The starting design is an antibody Fv set against YhfU, an uncharacterized protein from Escherichia coli O6:H1.

Target sequence: MKKIGVAGLQREQIKKTIEATAPGCFEVFIHNDMEAAMKVKSGQLDYYIGACNTGAGAALSIAIAVIGYNKSCTIAKPGIKAKDEHIAKMIAEGKVAFGLSVEHVEHAIPMLINHLK

Starting design: VH: QVQLQESGAGLVKPSETLSLTCGVAGGSISDAPWSWIRQPPGKGLEWIGEILYGGITLYNPSLKSRVTISVDTSKSQFSLKLSSVTAADTAVYYCARREQLGWGPNTFAYWGQGTLVTVSS VL: DIQMTQSPSILSASVGDRVTITCRASQSITSALAWYQQKPGKAPTLVIYDASNLHSGVPSRFSGTESGTEFTLTISSLQPDDFATYYCQQQYDLPFTFGQGTKLEIK

Computed backbone of the complex, before any changes:
């Protein structure tokens, strides 16, 4: 069972959305951004999800610094919804840390989770 | 449009600290990664490092022990300090901003005009 | 570090020529490759991003292609303004690295 760390804004809502989208597929942990990022780096978590107002705020910056530049991406920005094709490409490129704008949590999280499961 | 301008001393003595400031106009200092890139005369470009949202810094490992990048939001400036300089640190120093073009990692679309810093006794 | 190897180091050509400059990455970098133009005494300016996309305002005679770890910048018909030094750069992983440059000179 793969393990997801959730940091940043709306963490409880993101956790609930993951559990509703893919029941029984993931263990979901709410952490601060540094702890979640360090656990992904060490292999204790498989994925990092961090929501913020811009999709590129402090939570994603910490993931970039700890996990890696080439392991991190943004999947949704203010006014721009996630695209299924883009998420598929990011996962194929080996991304494991995902930032998004909080306004897109309800749309983007199910789309991301369906690709990760 | 974002406009960048480097300033600082053009001559630095060996073993001292090189110190530069980049003024940012036409945008918020908080919005984007801010980078330093240098070019020795007649040679290629070297990425020094950058400061990300929230003050997180990333440095070229070749320079990491000697480099500090910081931001002063009240002055809309970010800065470079490079300690213990030698003649090998003589270069044109550029500040730059990465622009998000598409969904992936961005390229440097905005550059300052550059400032030559000479390390000489 | 990801090495970017450009060739040739110097290219002599005439106005109207078609020229190509190549850049090879030491590993896969996906399409995370930019091309810059630099004139003497000036900062670099972005020409191509993501291997093949023209930056805003760049003439359509410039194009970029990729094959595996090899990337090519092509100028289909050289103009006087195109004589400059060209650099490739990977933005796949830190530290970001540049090719050593190709000086495009008038013949």
């Amino acid at each position: 069972m793969k393990k997801i760390g959730v940091a940043g804004l709306q963490r409880e809502q993101i956790k609930k959305t993951i559990e509703a989208t893919a029941p029984g597929c993931f263990e979901v942990f709410i952490h601060n951004d540094m702890e979640a990022a360090m656990k992904v780096k060490s292999g204790q978590l498989d994925y990092y999800i961090g929501a913020c107002n811009t999709g590129a705020g402090a939570a994603l910056s910490i993931a970039i610094a700890v996990i890696g530049y080439n392991k991190s991406c943004t999947i949704a920005k203010p006014g721009i919804k996630a695209k299924d094709e883009h998420i598929a490409k990011m996962i194929a490129e080996g991304k494991v840390a995902f930032g998004l704008s909080v306004e897109h949590v309800e749309h983007a999280i199910p789309m991301l989770i369906n690709h990760l499961k | 449009q974002v406009q960048l301008q480097e300033s600082g001393a053009g001559l630095v003595k060996p073993s001292e600290t090189l110190s530069l400031t980049c003024g940012v106009a036409g945008g918020s200092i908080s919005d984007a990664p801010w980078s330093w890139i240098r070019q020795p005369p007649g040679k290629g470009l070297e990425w020094i490092g950058e400061i990300l949202y929230g003050g997180i810094t990333l440095y070229n490992p070749s320079l990491k022990s000697r480099v500090t990048i910081s931001v002063d939001t009240s002055k809309s400036q970010f800065s470079l300090k490079l300690s213990s300089v030698t003649a090998a640190d003589t270069a044109v120093y550029y500040c730059a901003r990465r622009e998000q073009l598409g969904w992936g990692p961005n390229t440097f679309a905005y550059w300052g005009q550059g400032t030559l810093v000479t390390v000489s006794s | 570090d990801i090495q970017m190897t450009q060739s040739p180091s110097i290219l002599s050509a005439s106005v109207g020529d078609r020229v190509t400059i190549t850049c090879r990455a030491s590993q896969s970098i996906t399409s995370a490759l930019a091309w810059y133009q630099q004139k003497p005494g000036k900062a670099p300016t972005l020409v191509i991003y993501d291997a093949s996309n023209l930056h805003s305002g760049v003439p359509s005679r410039f194009s970029g292609t990729e094959s595996g770890t090899e990337f090519t910048l092509t100028i289909s018909s050289l103009q006087p303004d195109d004589f400059a030094t060209y650099y490739c750069q990977q933005q796949y992983d830190l530290p970001f690295t540049f090719g050593q440059g190709t000086k495009l000179e008038i013949k």

All structures and outcomes here come from computational prediction of the interface, not from measurement. Numbering runs sequentially along each chain.

Heavy-chain Leu52, Tyr53, Ile56 and Leu58, in CDR-H2, lie along the target from Ala56 to Ala65. In CDR-H3, heavy-chain Trp103 rests among target Ile75, Lys77, Ile80, Lys83 and His86, while the neighbouring Gly102 backbone hydrogen-bonds to target Lys77. Heavy-chain Arg98 and Pro105 join light-chain Leu94 and Phe96 around target Tyr69. The light chain also reaches target Asn70 and Glu93.

## Variant 1

Heavy-chain Q100Y/N106P strengthens the modelled interaction and becomes the current lead. Where glutamine only grazed target Lys77, tyrosine also brushes Ala56 and Ile64. The proline gives up asparagine's faint contact with target Tyr69. Hydrogen bonds appear between heavy-chain Glu50 and target Tyr69, and between the backbones of light-chain Tyr92 and target Asn70. The benefit may be indirect, perhaps through a better-seated CDR-H3.

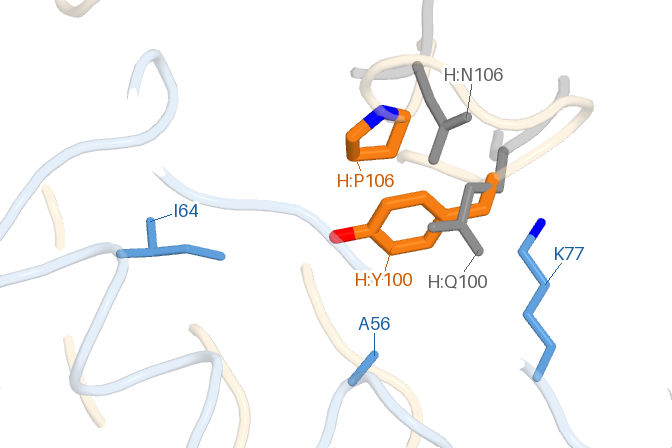
Heavy-chain Q100Y/N106P, with old side chains in gray, new ones in orange, and target Ala56, Ile64 and Lys77 in blue. Throughout, dashed lines are the polar contacts of just the one model drawn; the text follows the consensus of the predictions, so the two can differ.

## Variant 2

With heavy-chain I56L and light-chain Y92K/L94Y, the modelled interaction gets far weaker. In the current lead, the isoleucine sits against target Ser61 and Ile62, the tyrosine against Asn70, and the leucine against Tyr69. The variant cannot be placed reliably on the target, so its contacts offer no explanation.

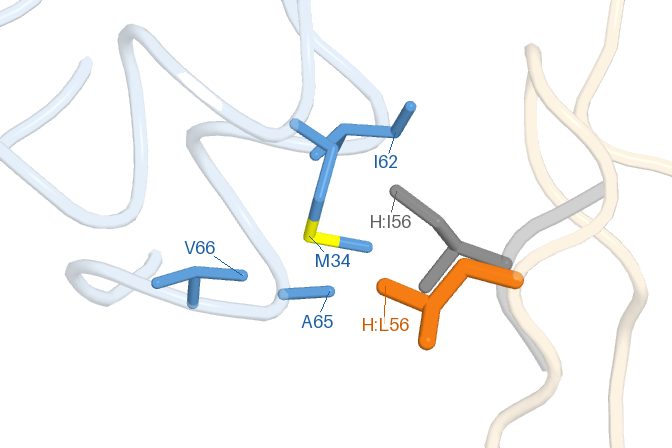
Heavy-chain I56L near target Met34, Ile62, Ala65 and Val66, with the old binder overlaid on the new pose.

## Variant 3

Heavy-chain P33D/R98L with light-chain T30S leaves the modelled interaction about the same, and the current lead stays. Leucine loses arginine's hydrogen bond to target Tyr69, and aspartate loses proline's faint contact there. Serine, like threonine, meets target Glu93. Heavy-chain Glu50 and Pro106 now press against target Tyr69, and the heavy-chain Tyr100 backbone bonds to target Lys77, which may offset the losses.

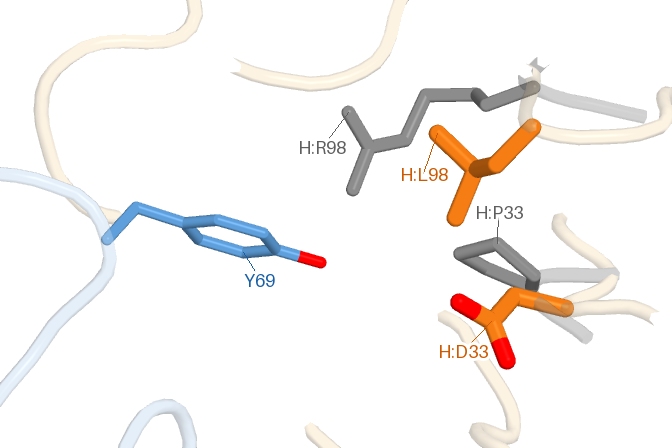
Heavy-chain P33D/R98L beside target Tyr69.

## Variant 4

Combining heavy-chain Y100N/G102Y with light-chain T30H weakens the modelled interaction. Asparagine hydrogen-bonds to the target Ala56 backbone, and histidine keeps the contact with target Glu93. Heavy-chain Tyr102 covers target Thr74 through Lys77, Ile80 and His86, trading glycine's bond to Lys77 for one to the Ile75 backbone.

However, heavy-chain Trp103 loses target Ile75 and Ala76, and heavy-chain Glu50 loses its bond to target Tyr69. The new ring may be competing with its neighbour for the same surface.

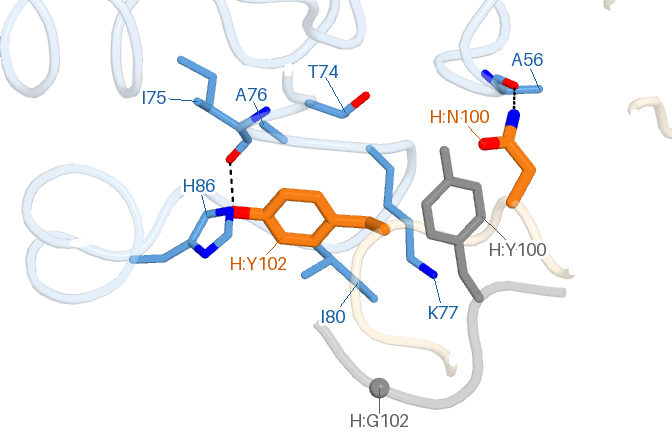
Heavy-chain Y100N/G102Y near target Ala56, Ile75, Lys77 and His86, with the old binder overlaid on the new pose.

## Variant 5

Heavy-chain W34S with light-chain H55Y gives a weaker modelled interaction. Neither position holds a lasting contact with the target, before or after. Despite some gains elsewhere, target Tyr69 loses its bond to heavy-chain Glu50 and its packing against heavy-chain Arg98. Removing a large tryptophan may disturb the support beneath the binding loops.

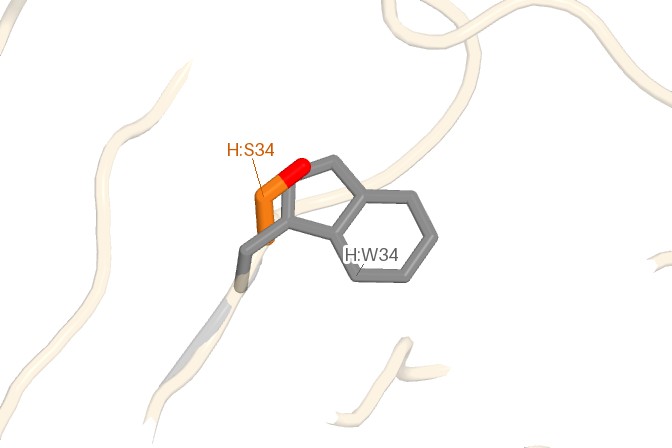
Heavy-chain W34S, with no target residue near enough to show.

## Variant 6

Heavy-chain L52F/W103Y plus light-chain S31N makes the modelled interaction much weaker. Phenylalanine keeps target Ser61 and adds Ile64, while asparagine loses a glancing contact with target Lys89. Tyrosine retains target Ile80 and His86 and reaches Lys83 and the Lys81 backbone, but gives up tryptophan's hold on Ile75 through Lys77. Heavy-chain Ile56 also leaves target Ser61, possibly crowded by the phenylalanine. Either loss could contribute.

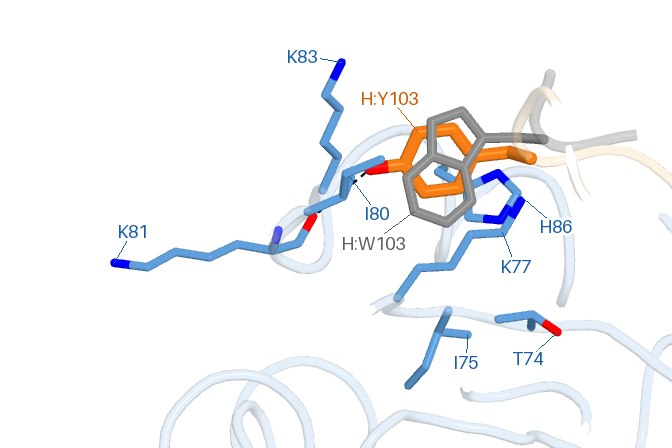
Heavy-chain W103Y among target Ile75, Lys77, Ile80, Lys81, Lys83 and His86.

## Variant 7

With heavy-chain P33I and light-chain A32S/D93N, the modelled interaction gets stronger, and all three changes carry forward. The contacts do little to explain it. Isoleucine grazes target Tyr69 as proline did, asparagine grazes target Asn70 as aspartate did, and serine stays off the target. Heavy-chain Pro106 takes over from Arg98 in packing against target Tyr69, suggesting a subtle loop adjustment.

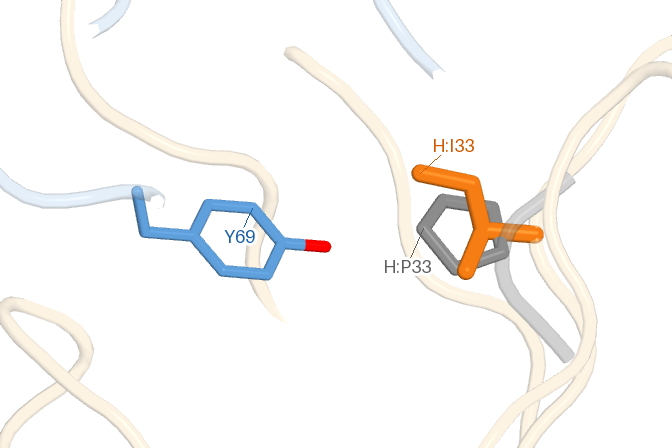
Heavy-chain P33I beside target Tyr69.

## Variant 8

Heavy-chain W103D/P106Q with light-chain L94W sharply weakens the modelled interaction. Of tryptophan's broad footprint, aspartate keeps only target Lys77. Glutamine adds a hydrogen bond to target Tyr69, but light-chain Trp94 merely skims the ring that leucine sat against. The binder shifts, breaking the bonds from heavy-chain Glu50 and Gly102 to target Tyr69 and Lys77, respectively. A charge on a partly nonpolar patch, or extra bulk beside target Tyr69, could be responsible.

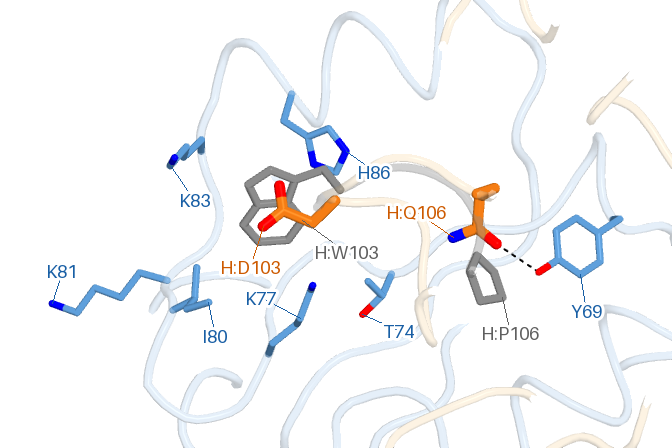
Heavy-chain W103D/P106Q with target Tyr69, Lys77, Ile80 and His86.

## Variant 9

Heavy-chain R98I/W103T makes the modelled interaction stronger and becomes the current lead. Isoleucine gives up arginine's hydrogen bond to target Tyr69, while heavy-chain Glu50 settles against that ring. Threonine covers less than tryptophan, but keeps target Thr74, Ile75 and His86 and adds a hydrogen bond to His86.

Heavy-chain Leu52 now reaches target Ile64, and the heavy-chain Tyr53 backbone bonds to target Ser61. The smaller side chains may let the whole binder sit closer.

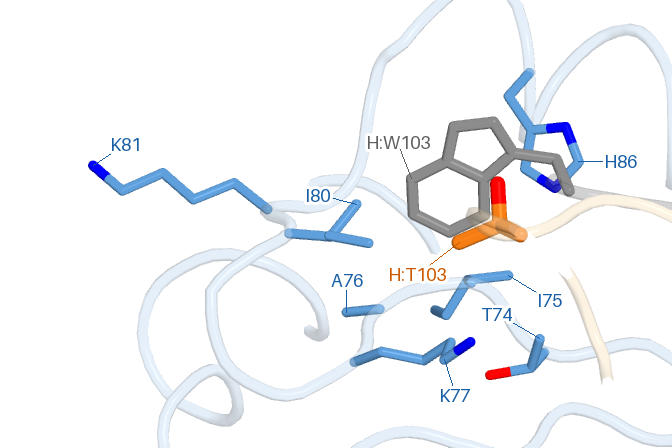
Heavy-chain W103T with target Thr74, Ile75, Lys77, Ile80 and His86.

## Variant 10

Under heavy-chain Y100Q/T103W, the modelled interaction weakens. Glutamine hydrogen-bonds to target Thr74 and keeps the backbone bond to Lys77, but lacks tyrosine's packing against Ala56 and Thr74. Tryptophan regains its wide footprint without threonine's bond to target His86, and light-chain Asn93 lets go of target Asn70. Wider coverage here seems to cost fit elsewhere.

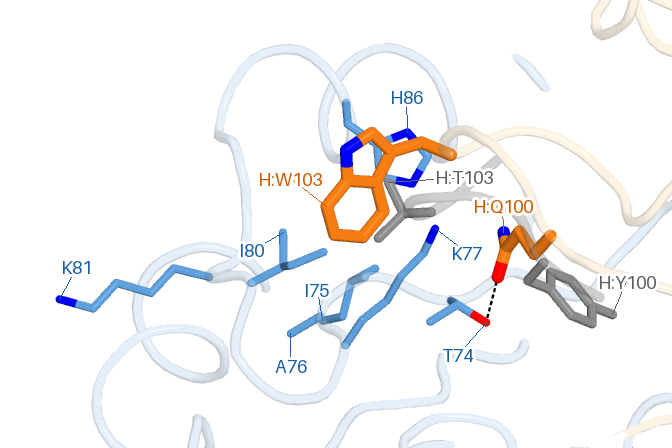
Heavy-chain Y100Q/T103W near target Thr74, Ile75, Lys77 and His86.

## Variant 11

After heavy-chain Y100L/T103Y/P106N, the modelled interaction is essentially unchanged, so the current lead stands. Leucine lies against target Thr74 and Lys77. Tyrosine exchanges threonine's bond to target His86 for a backbone bond with Thr74, and asparagine only brushes target Tyr69. New backbone bonds from heavy-chain Leu101 to target Lys77 and heavy-chain Pro105 to target Tyr69 may compensate.

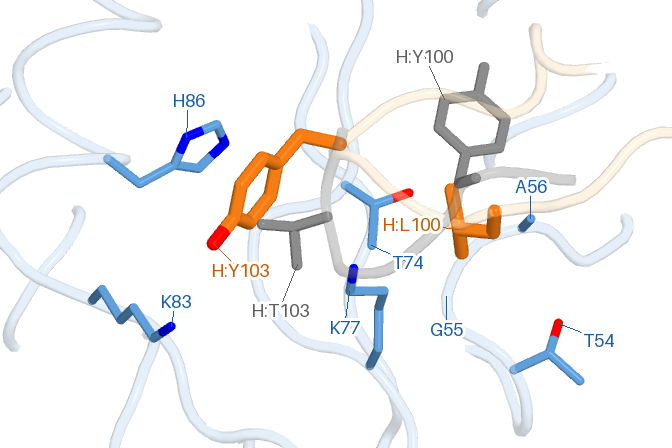
Heavy-chain Y100L/T103Y near target Ala56, Thr74, Lys77 and His86.

## Variant 12

Heavy-chain G102L with light-chain Y92T leaves the modelled interaction far weaker. Threonine preserves tyrosine's contacts with target Asn70. Leucine reaches target Ile80 but loses glycine's backbone bond to Lys77, and heavy-chain Tyr100 and Thr103 both come away from target Thr74. The added side chain probably keeps CDR-H3 from lying close, though it is not tested alone.

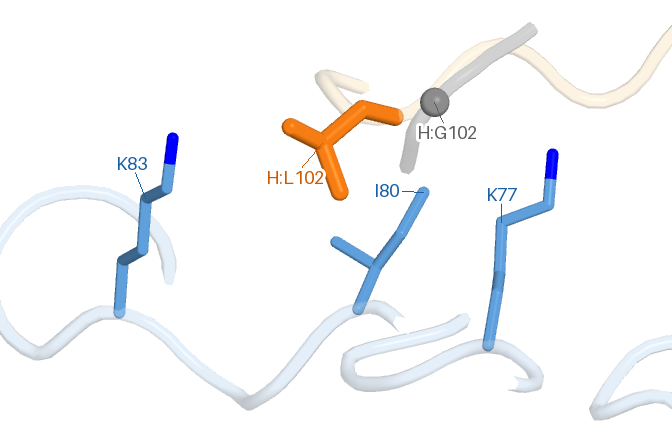
Heavy-chain G102L beside target Lys77, Ile80 and Lys83.

## Variant 13

Heavy-chain I33V/L58F produces a much weaker modelled interaction. Valine loses a faint contact with target Tyr69. Phenylalanine extends leucine's contact with target Ala65 to Ile64 and Tyr69, yet hydrogen bonds vanish between heavy-chain Tyr53 and target Ser61, and between the light chain and target Asn70. The larger ring may wedge the surfaces apart.

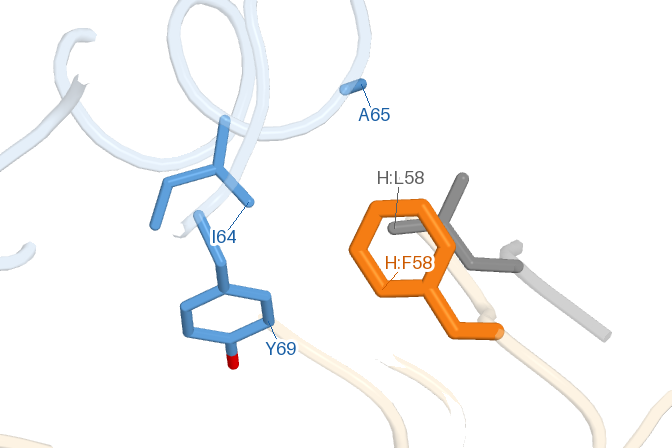
Heavy-chain L58F with target Ile64, Ala65 and Tyr69.

## Variant 14

With heavy-chain I33P/T103W, the modelled interaction gets weaker. Proline drops isoleucine's light touch on target Tyr69. Tryptophan again covers more than threonine but forfeits the bond to target His86, while heavy-chain Tyr100 loses target Ala56 and Thr74. Together with variant 10, this suggests that threonine suits this loop better than tryptophan.

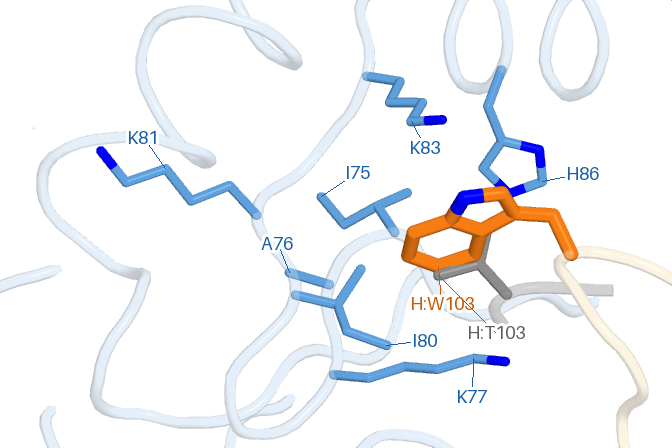
Heavy-chain T103W among target Ile75, Ala76, Lys77, Ile80 and His86.

## Variant 15

Heavy-chain I56G and light-chain T30K together weaken the modelled interaction greatly. Lysine maintains the contact with target Glu93, but glycine has no side chain to replace isoleucine against target Ser61 and Ile62. Heavy-chain Leu52 also loses target Ile64, and heavy-chain Tyr53 its bond to target Ser61. The isoleucine likely helps anchor CDR-H2 on this helix.

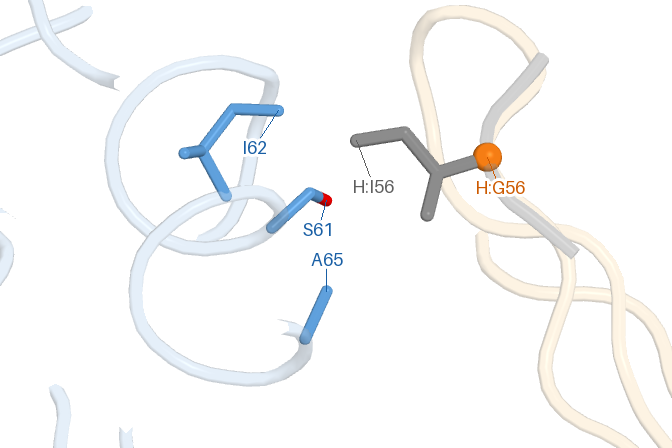
Heavy-chain I56G beside target Ser61, Ile62 and Ala65.

## The resulting design

Variant 9 is the best overall, with a modelled interaction far stronger than the starting design's and a confidently predicted interface. It carries heavy-chain P33I/R98I/Q100Y/W103T/N106P and light-chain A32S/D93N.

Final sequence: VH: QVQLQESGAGLVKPSETLSLTCGVAGGSISDAIWSWIRQPPGKGLEWIGEILYGGITLYNPSLKSRVTISVDTSKSQFSLKLSSVTAADTAVYYCARIEYLGTGPPTFAYWGQGTLVTVSS VL: DIQMTQSPSILSASVGDRVTITCRASQSITSSLAWYQQKPGKAPTLVIYDASNLHSGVPSRFSGTESGTEFTLTISSLQPDDFATYYCQQQYNLPFTFGQGTKLEIK

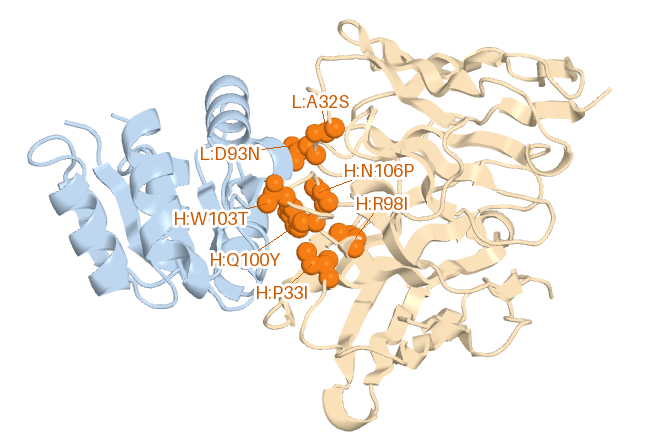
The whole final complex, with the target in pale blue, the binder in pale orange, and side chains that differ from the start as orange spheres.

## What the target wants

Every variant combines changes, so preferences at single positions are inferences. Along the target helix from Ser61 to Ala65, the predictions favor medium aliphatic side chains: heavy-chain Leu52, Ile56 and Leu58. Around target Tyr69, they favor a hydrogen bond from heavy-chain Glu50 and a nonpolar rim of heavy-chain Pro106 with light-chain Leu94 and Phe96. Heavy-chain Arg98 appears dispensable. Light-chain Tyr92 and Asn93 supply hydrogen bonds to target Asn70.

Across target Thr74 to Lys77 and His86, the favored CDR-H3 uses heavy-chain Tyr100 for packing, Gly102 for a close backbone approach, and Thr103 as a small hydrogen-bonding partner, although the combination in variant 11 does about as well.

The predictions disfavor designs that put bulk at heavy-chain 102, replace heavy-chain Ile56 or Trp34, or introduce aromatic rings at heavy-chain 52 or 58 or light-chain 94. They tend to favor side chains that let all these patches fit at once over those that enlarge a single contact.